Mutating a helical minibinder against an anti-sigma factor antagonist

The starting design was a 91-residue minibinder that laid its first and third helices against a largely helical face of its target, an anti-sigma factor antagonist from Candidatus Glassbacteria (possibly a single domain of it). All structures and binding effects described here were computed, and none was measured.

Target sequence: MTITTHEIDDIAVAEVKGQINFQNTQTLKDLFCELEAKNHKAIVVDLKETEYIDGFGLSVLVNISRNVYKGGGRLSLTSLNRELQRIFSKTKLDRWFDIYETQEEACRSLLKNRSKAAKTA

Starting design: GDDDDDDDEEIEIILELLELMLKLADYAKDKNEEEFEEKFEKFVEILKKNGKESEEIKELVKFFLEFMENKENIFSKDLKKYLKKLEELLK

On the binder's first helix, Ile11, Leu15 and Leu18 covered a greasy patch formed by the target's Val62, Leu93 and Trp96, while Asp7, Glu10 and Glu19 paired with the target's Lys92, Arg95 and Arg66. Binder Met21, Phe64 and Phe67 gathered around the target's Phe56. Mutations below always refer to the binder, and each mutant was compared with the parent sequence, meaning the best design up to that point.

Leu22Tyr + Lys31Gly + Phe63Glu was predicted to bind more tightly and became the parent sequence. Tyr22 kept leucine's contacts with the target's Ser59 and Val60, reached Lys29, and hydrogen-bonded to Asn63. Binder Glu63 accepted a hydrogen bond from the target's Gly55 backbone, despite lying near the like-charged Asp54. Position 31 stayed off the interface. Either new hydrogen bond may have helped, but the mutations were not separated.

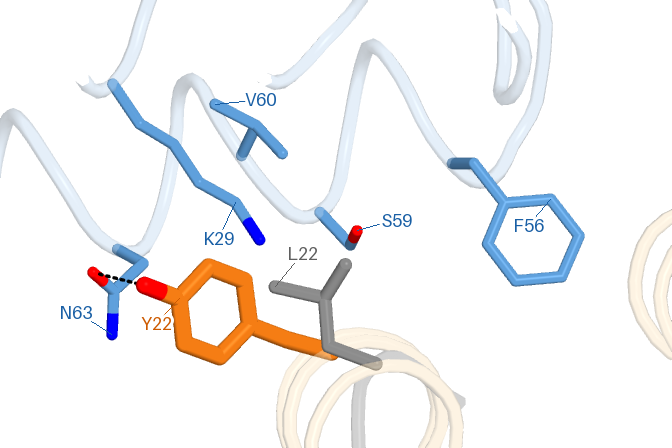
Leu22Tyr near the target's Lys29, Ser59, Val60 and Asn63, with the old side chain gray, the new one orange and target residues blue. Here and below, any dashes link polar atoms that lie close in one sampled model; the description keeps to bonds found in a majority of the models.

Asp4Glu + Glu63Arg came out behind in the prediction. Position 4 had no lasting contact. Arg63 hydrogen-bonded to the target's Tyr52 but left Asp54 and Gly55. A positive charge looks attractive beside an aspartate, yet arginine cannot accept a backbone hydrogen bond, which may have mattered more.

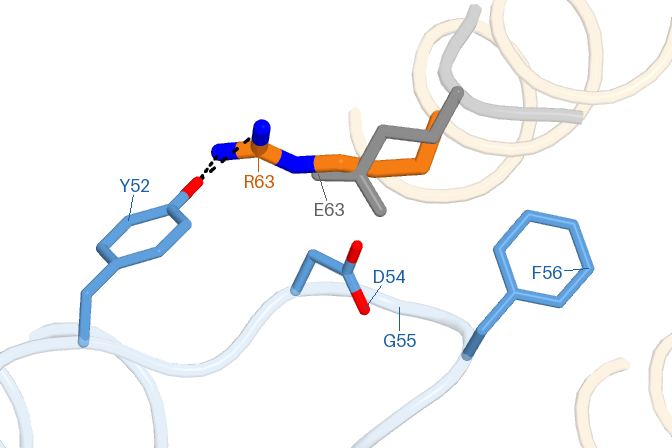
Glu63Arg with the target's Tyr52, Asp54, Gly55 and Phe56.

Ile11Leu + Leu15Ala was predicted to bind more weakly. Leu11 added a contact with the target's Leu93, but Ala15 lost Val62 and Leu93, keeping only Trp96. A lone methyl group probably left this hydrophobic patch underfilled.

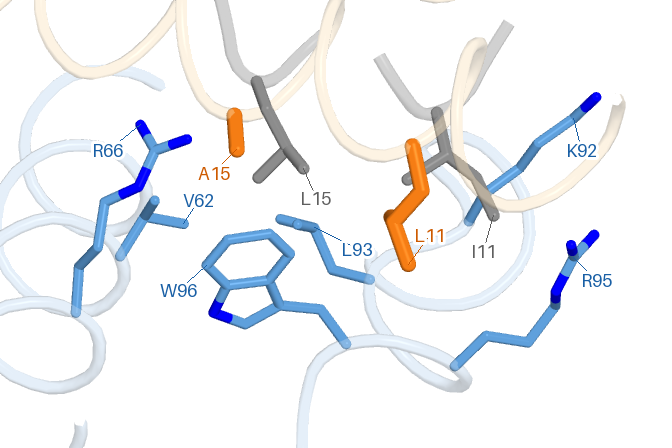
Ile11Leu and Leu15Ala with the target's Val62, Leu93 and Trp96.

For Met21Ser + Glu59Gln + Phe64Asp, the prediction was weaker binding. Ser21 no longer reached the target's Gly55 and Phe56, Gln59 gave up a salt bridge to Lys90, and Asp64 put a charge against Phe56, whose ring suits nonpolar neighbors. Binder Glu63 also lost its backbone hydrogen bond, so there were several plausible causes.

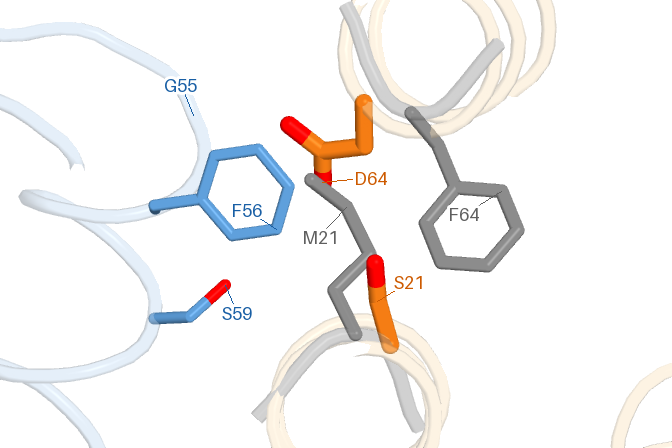
Phe64Asp and Met21Ser with the target's Gly55, Phe56 and Ser59.

Leu18Arg + Glu19Lys + Tyr22His fell far behind in the prediction, and no reliable bound arrangement emerged. In the parent, Leu18 sat among the target's Gly55, Leu58, Ser59 and Leu93, an awkward place to bury a charge. Lys19 would also have faced the target's positive Arg66, and His22 offered less reach than tyrosine.

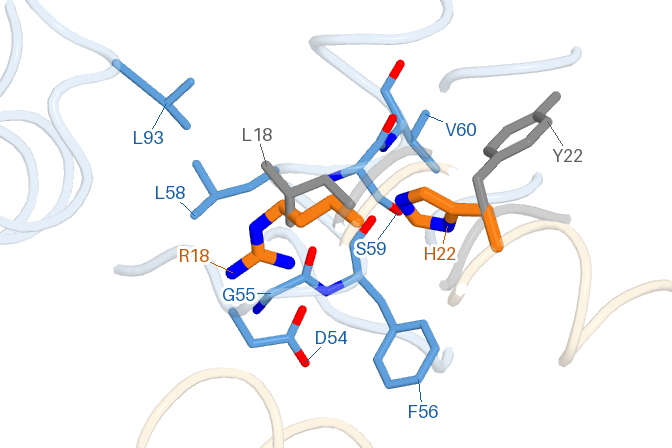
Tyr22His and Leu18Arg laid onto the parent's pose, near the target's Leu58, Ser59, Val60 and Leu93.

Glu10Trp + Tyr22Phe was predicted to bind more weakly. Trp10 stayed against the target's Lys92 and hydrogen-bonded to the Thr91 backbone. Phe22 kept all of tyrosine's neighbors but lost the hydrogen bond to the target's Asn63. That suggests a role for the hydroxyl, though the tryptophan could have contributed to the drop.

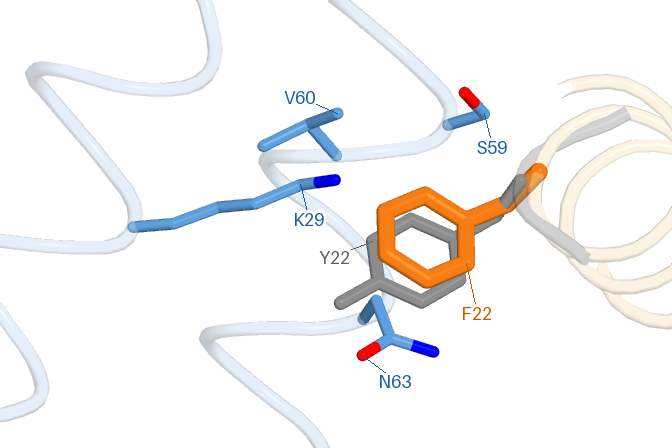
Tyr22Phe with the target's Lys29, Ser59, Val60 and Asn63.

Asp4Glu + Leu15Ile + Leu18Val came out far behind, with no dependable complex predicted. The swaps look conservative, but isoleucine and valine branch close to the backbone and favor helices less than leucine does. They may have fitted poorly over the target's Leu58, Val62 and Leu93.

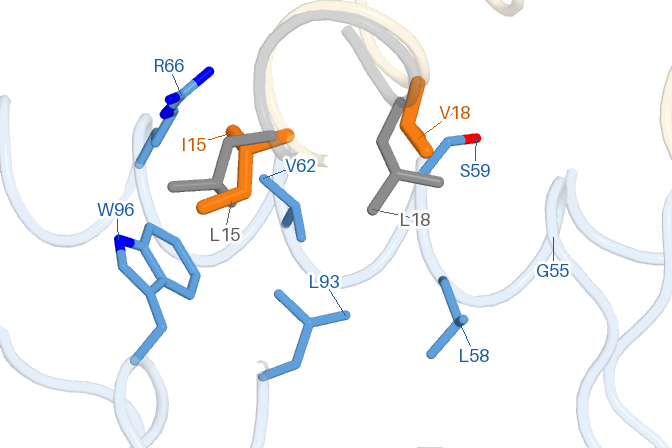
Leu15Ile and Leu18Val superimposed on the parent's pose, by the target's Leu58, Val62, Leu93 and Trp96.

With Glu10Asn + Glu56Arg + Glu63Leu, predicted binding was much weaker, and the binder could not be placed with confidence. The parent's Glu10 and Glu56 had rested against the target's Lys92 and Lys90, so losing both acids plausibly spoiled the charge match. Leu63 also could not hydrogen-bond to the target's Gly55.

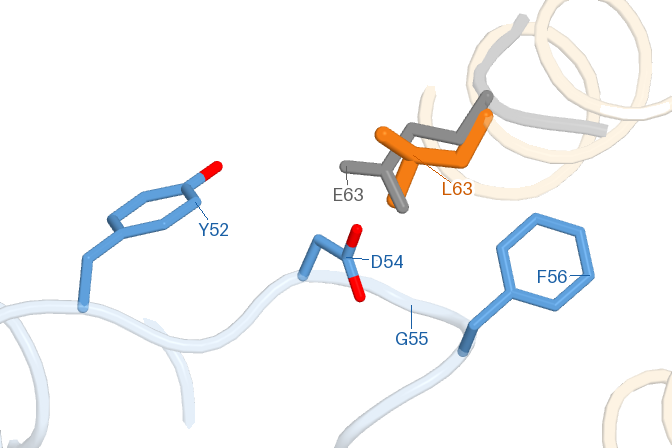
Glu63Leu laid onto the parent's pose, near the target's Asp54 and Gly55.

Leu18Trp + Tyr22Asn was predicted to bind far more weakly and gave no trustworthy pose. Tryptophan may have been too bulky for the spot by the target's Leu58 and Leu93, while asparagine lacked the ring that had stretched across Ser59 and Val60.

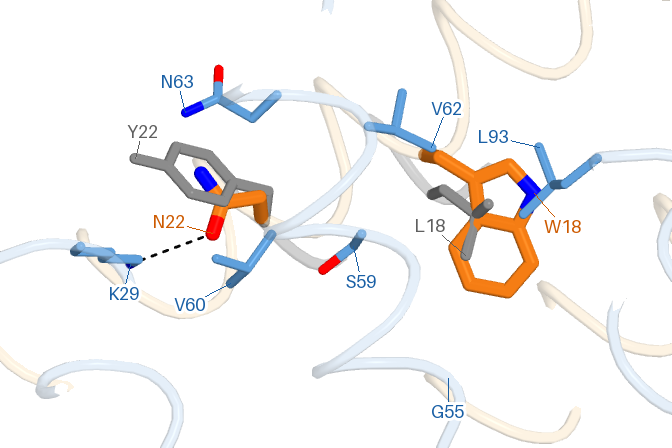
Leu18Trp and Tyr22Asn with the target's Ser59, Val60, Asn63 and Leu93.

Ala28Met + Leu83Ile came out ahead in the prediction and was carried forward as the parent sequence. Neither position held a contact with the target before or after, so the interface did not explain the gain. Altered packing within the binder is one possibility.

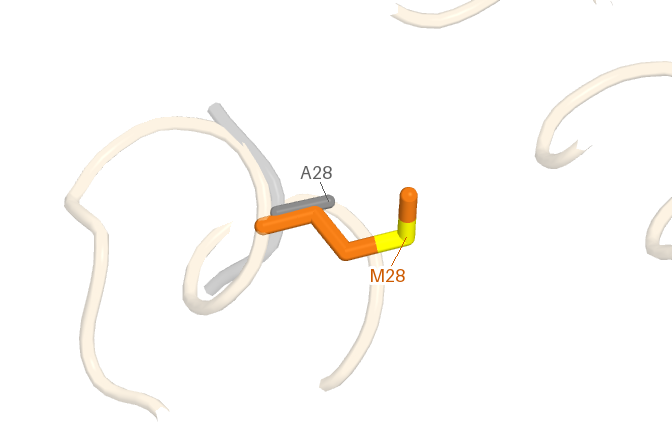
Ala28Met, with no target residue close enough to draw.

Asp4Glu + Glu16Gln left predicted binding about the same and was not kept. Both positions stayed clear of the target, and binder Leu15 slipped off the target's Leu93 at no evident cost.

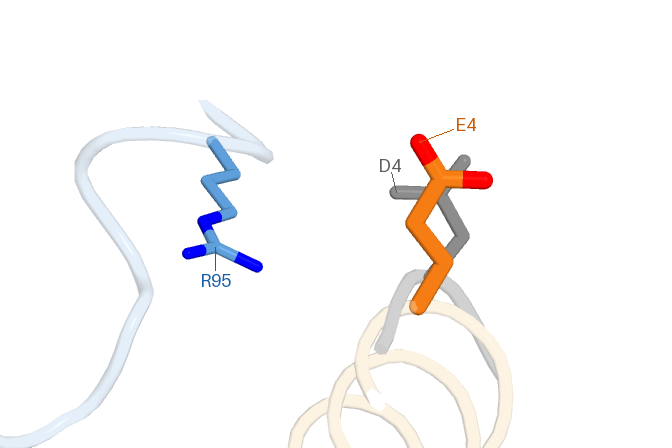
Asp4Glu with the target's Arg95.

Leu24Val + Ile46Met + Lys62Arg was predicted to bind more tightly, making it the new parent sequence. Val24 just grazed the target's Phe56, and the other mutations made no stable contact. Binder Ile14 gained a contact with the target's Thr91, while Leu15 lost Leu93 and Asp26 lost a salt bridge to Lys29. These mixed shifts offered no clear explanation.

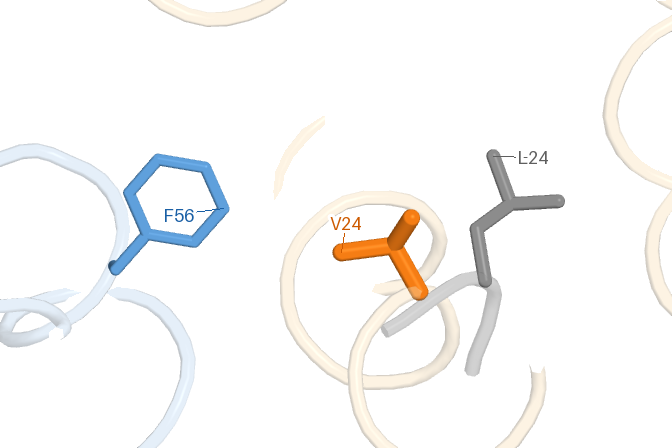
Leu24Val beside the target's Phe56.

Ile11Tyr + Lys91Gln came out level in the prediction, so the parent stayed. Tyr11 added the target's Trp96 to isoleucine's contacts with Lys92 and Arg95, but binder Leu15 lost Val62, perhaps offsetting that. Gln91 was away from the interface.

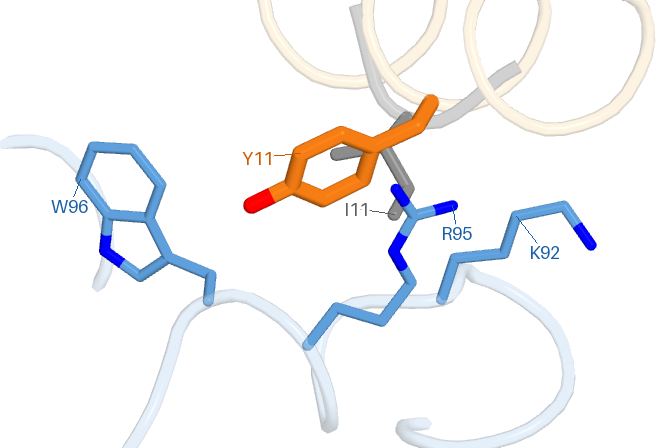
Ile11Tyr with the target's Lys92, Arg95 and Trp96.

Ile14Val + Leu18Met + Leu60Gln was predicted to bind far more weakly. Val14 moved from the target's Thr91 to Leu93, Gln60 settled against Thr91, and Met18 added Val62 to leucine's contacts. Meanwhile, binder Tyr22 lost its hydrogen bond to the target's Asn63. Flexible methionine may have seated the helix less well, though the contacts hardly accounted for so large a drop.

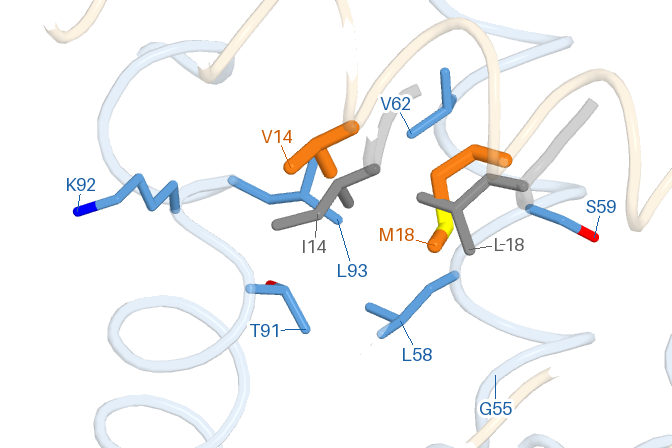
Leu18Met and Ile14Val with the target's Leu58, Val62, Thr91 and Leu93.

Met21Gln + Glu63Lys came out behind in the prediction. Gln21 still met the target's Gly55 and Phe56, but with a polar amide in place of a greasy tip. Lys63 lost the Gly55 hydrogen bond and only brushed the target's Tyr52. Like arginine, it formed no salt bridge with Asp54.

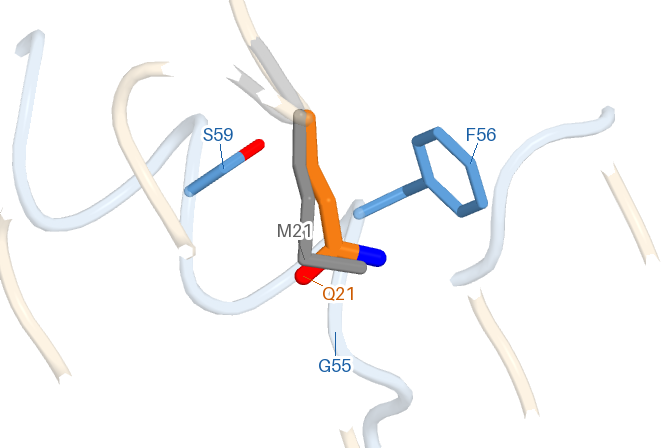
Met21Gln with the target's Gly55, Phe56 and Ser59.

Predicted binding for Ile11Thr + Leu18Met + Glu63Ser was far weaker. Thr11 lost the target's Arg95, as did binder Asp7, and Met18 traded Leu93 for Val62. Ser63, presumably too short, gave up the bond to the target's Gly55. The interface thus thinned in several places at once.

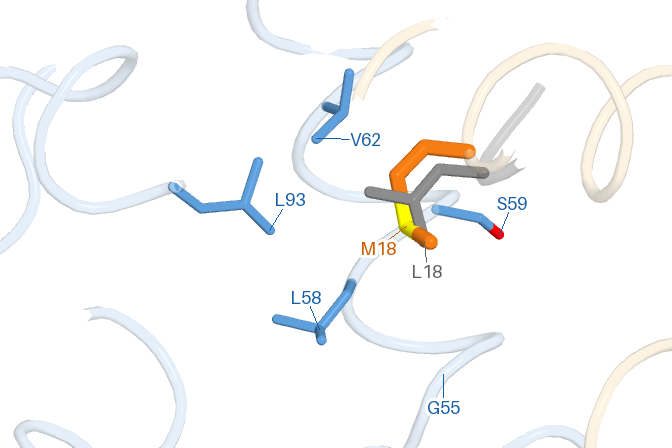
Leu18Met with the target's Leu58, Ser59, Val62 and Leu93.

Asp7Gln + Ile14Thr + Leu18Tyr was predicted to bind more weakly. Gln7 lost the salt bridge to the target's Arg95, and Thr14 only skimmed Thr91. Tyr18 touched more of the target than leucine had, adding Val62 and Thr91, but binder Tyr22 lost its bond to Asn63. The larger ring may have nudged the helix aside.

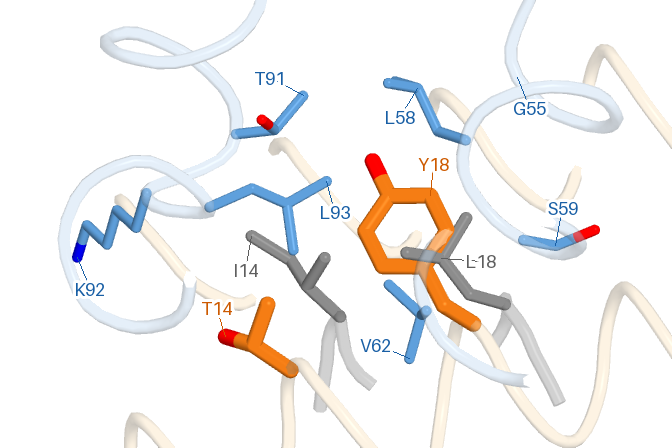
Leu18Tyr and Ile14Thr with the target's Leu58, Val62, Thr91 and Leu93.

Asp6Lys + Glu19Ala + Asp30Thr made little difference to predicted binding and was not retained. Positions 6 and 30 stayed off the target. Ala19 gave up the salt bridge to the target's Arg66, suggesting that this pair contributed little, as is common for charges exposed to water.

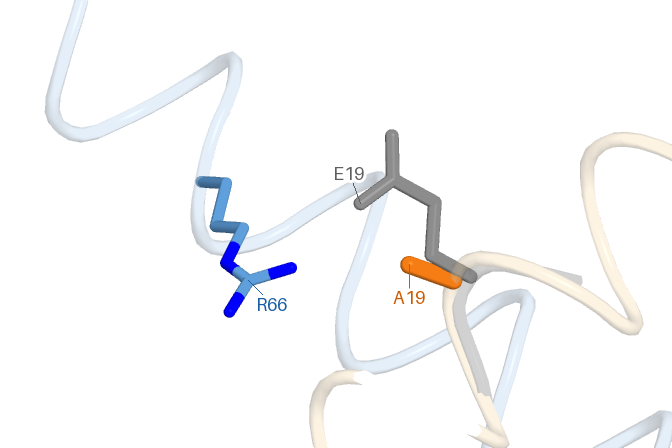
Glu19Ala with the target's Arg66.

Asp5Glu + Ile11Tyr was roughly even with the parent in the prediction and did not replace it. Position 5 made no lasting contact. Tyr11 again reached the target's Trp96, while binder Asp7 lost its salt bridge to Arg95. Position 11 apparently had room for a ring without profiting from it.

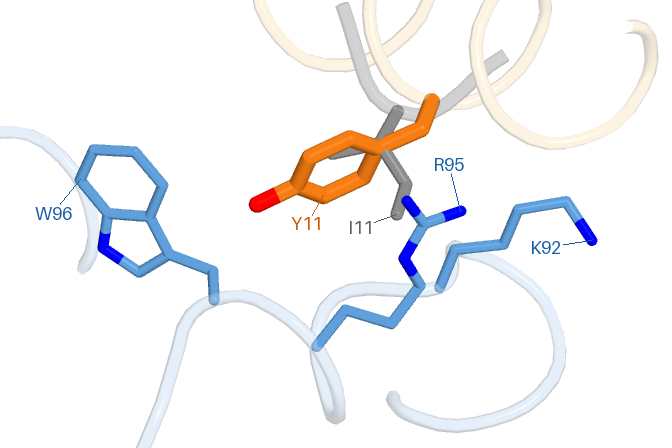
Ile11Tyr next to the target's Lys92, Arg95 and Trp96.

The best design overall carried Leu22Tyr + Leu24Val + Ala28Met + Lys31Gly + Ile46Met + Lys62Arg + Phe63Glu + Leu83Ile. It was predicted to bind far more tightly than the starting design, with a confidently modelled interface.

Final design: GDDDDDDDEEIEIILELLELMYKVADYMKDGNEEEFEEKFEKFVEMLKKNGKESEEIKELVREFLEFMENKENIFSKDLKKYIKKLEELLK

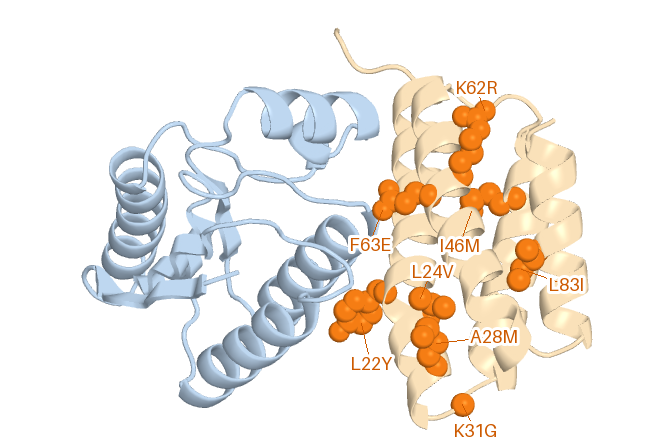
The final complex, with the target pale blue, the binder pale orange and side chains that differ from the start as orange spheres.

For this target, the predictions favored a hydrophobic center with well-placed hydrogen bonds around it, although mutations always came in groups, so single-position preferences remain inferences. In the binder, they favored leucine at 15 over the target's Val62 and Trp96, and leucine at 18 over Leu58, Ser59 and Leu93. Every mutant that replaced either leucine fell behind. They also favored nonpolar Met21, Phe64 and Phe67 around the target's Phe56, tyrosine at 22 to bond with Asn63, and glutamate at 63 to bond with the Gly55 backbone.

At the edge, the preferred designs kept binder acids near the target's Lys90, Lys92 and Arg95, while the Arg66 salt bridge appeared dispensable and position 11 accepted isoleucine or tyrosine. The predictions argued against shrinking, enlarging or charging the central leucines, putting polar side chains against the target's Phe56, and trading the glutamate at 63 for a positive residue simply because the target's Asp54 lies nearby.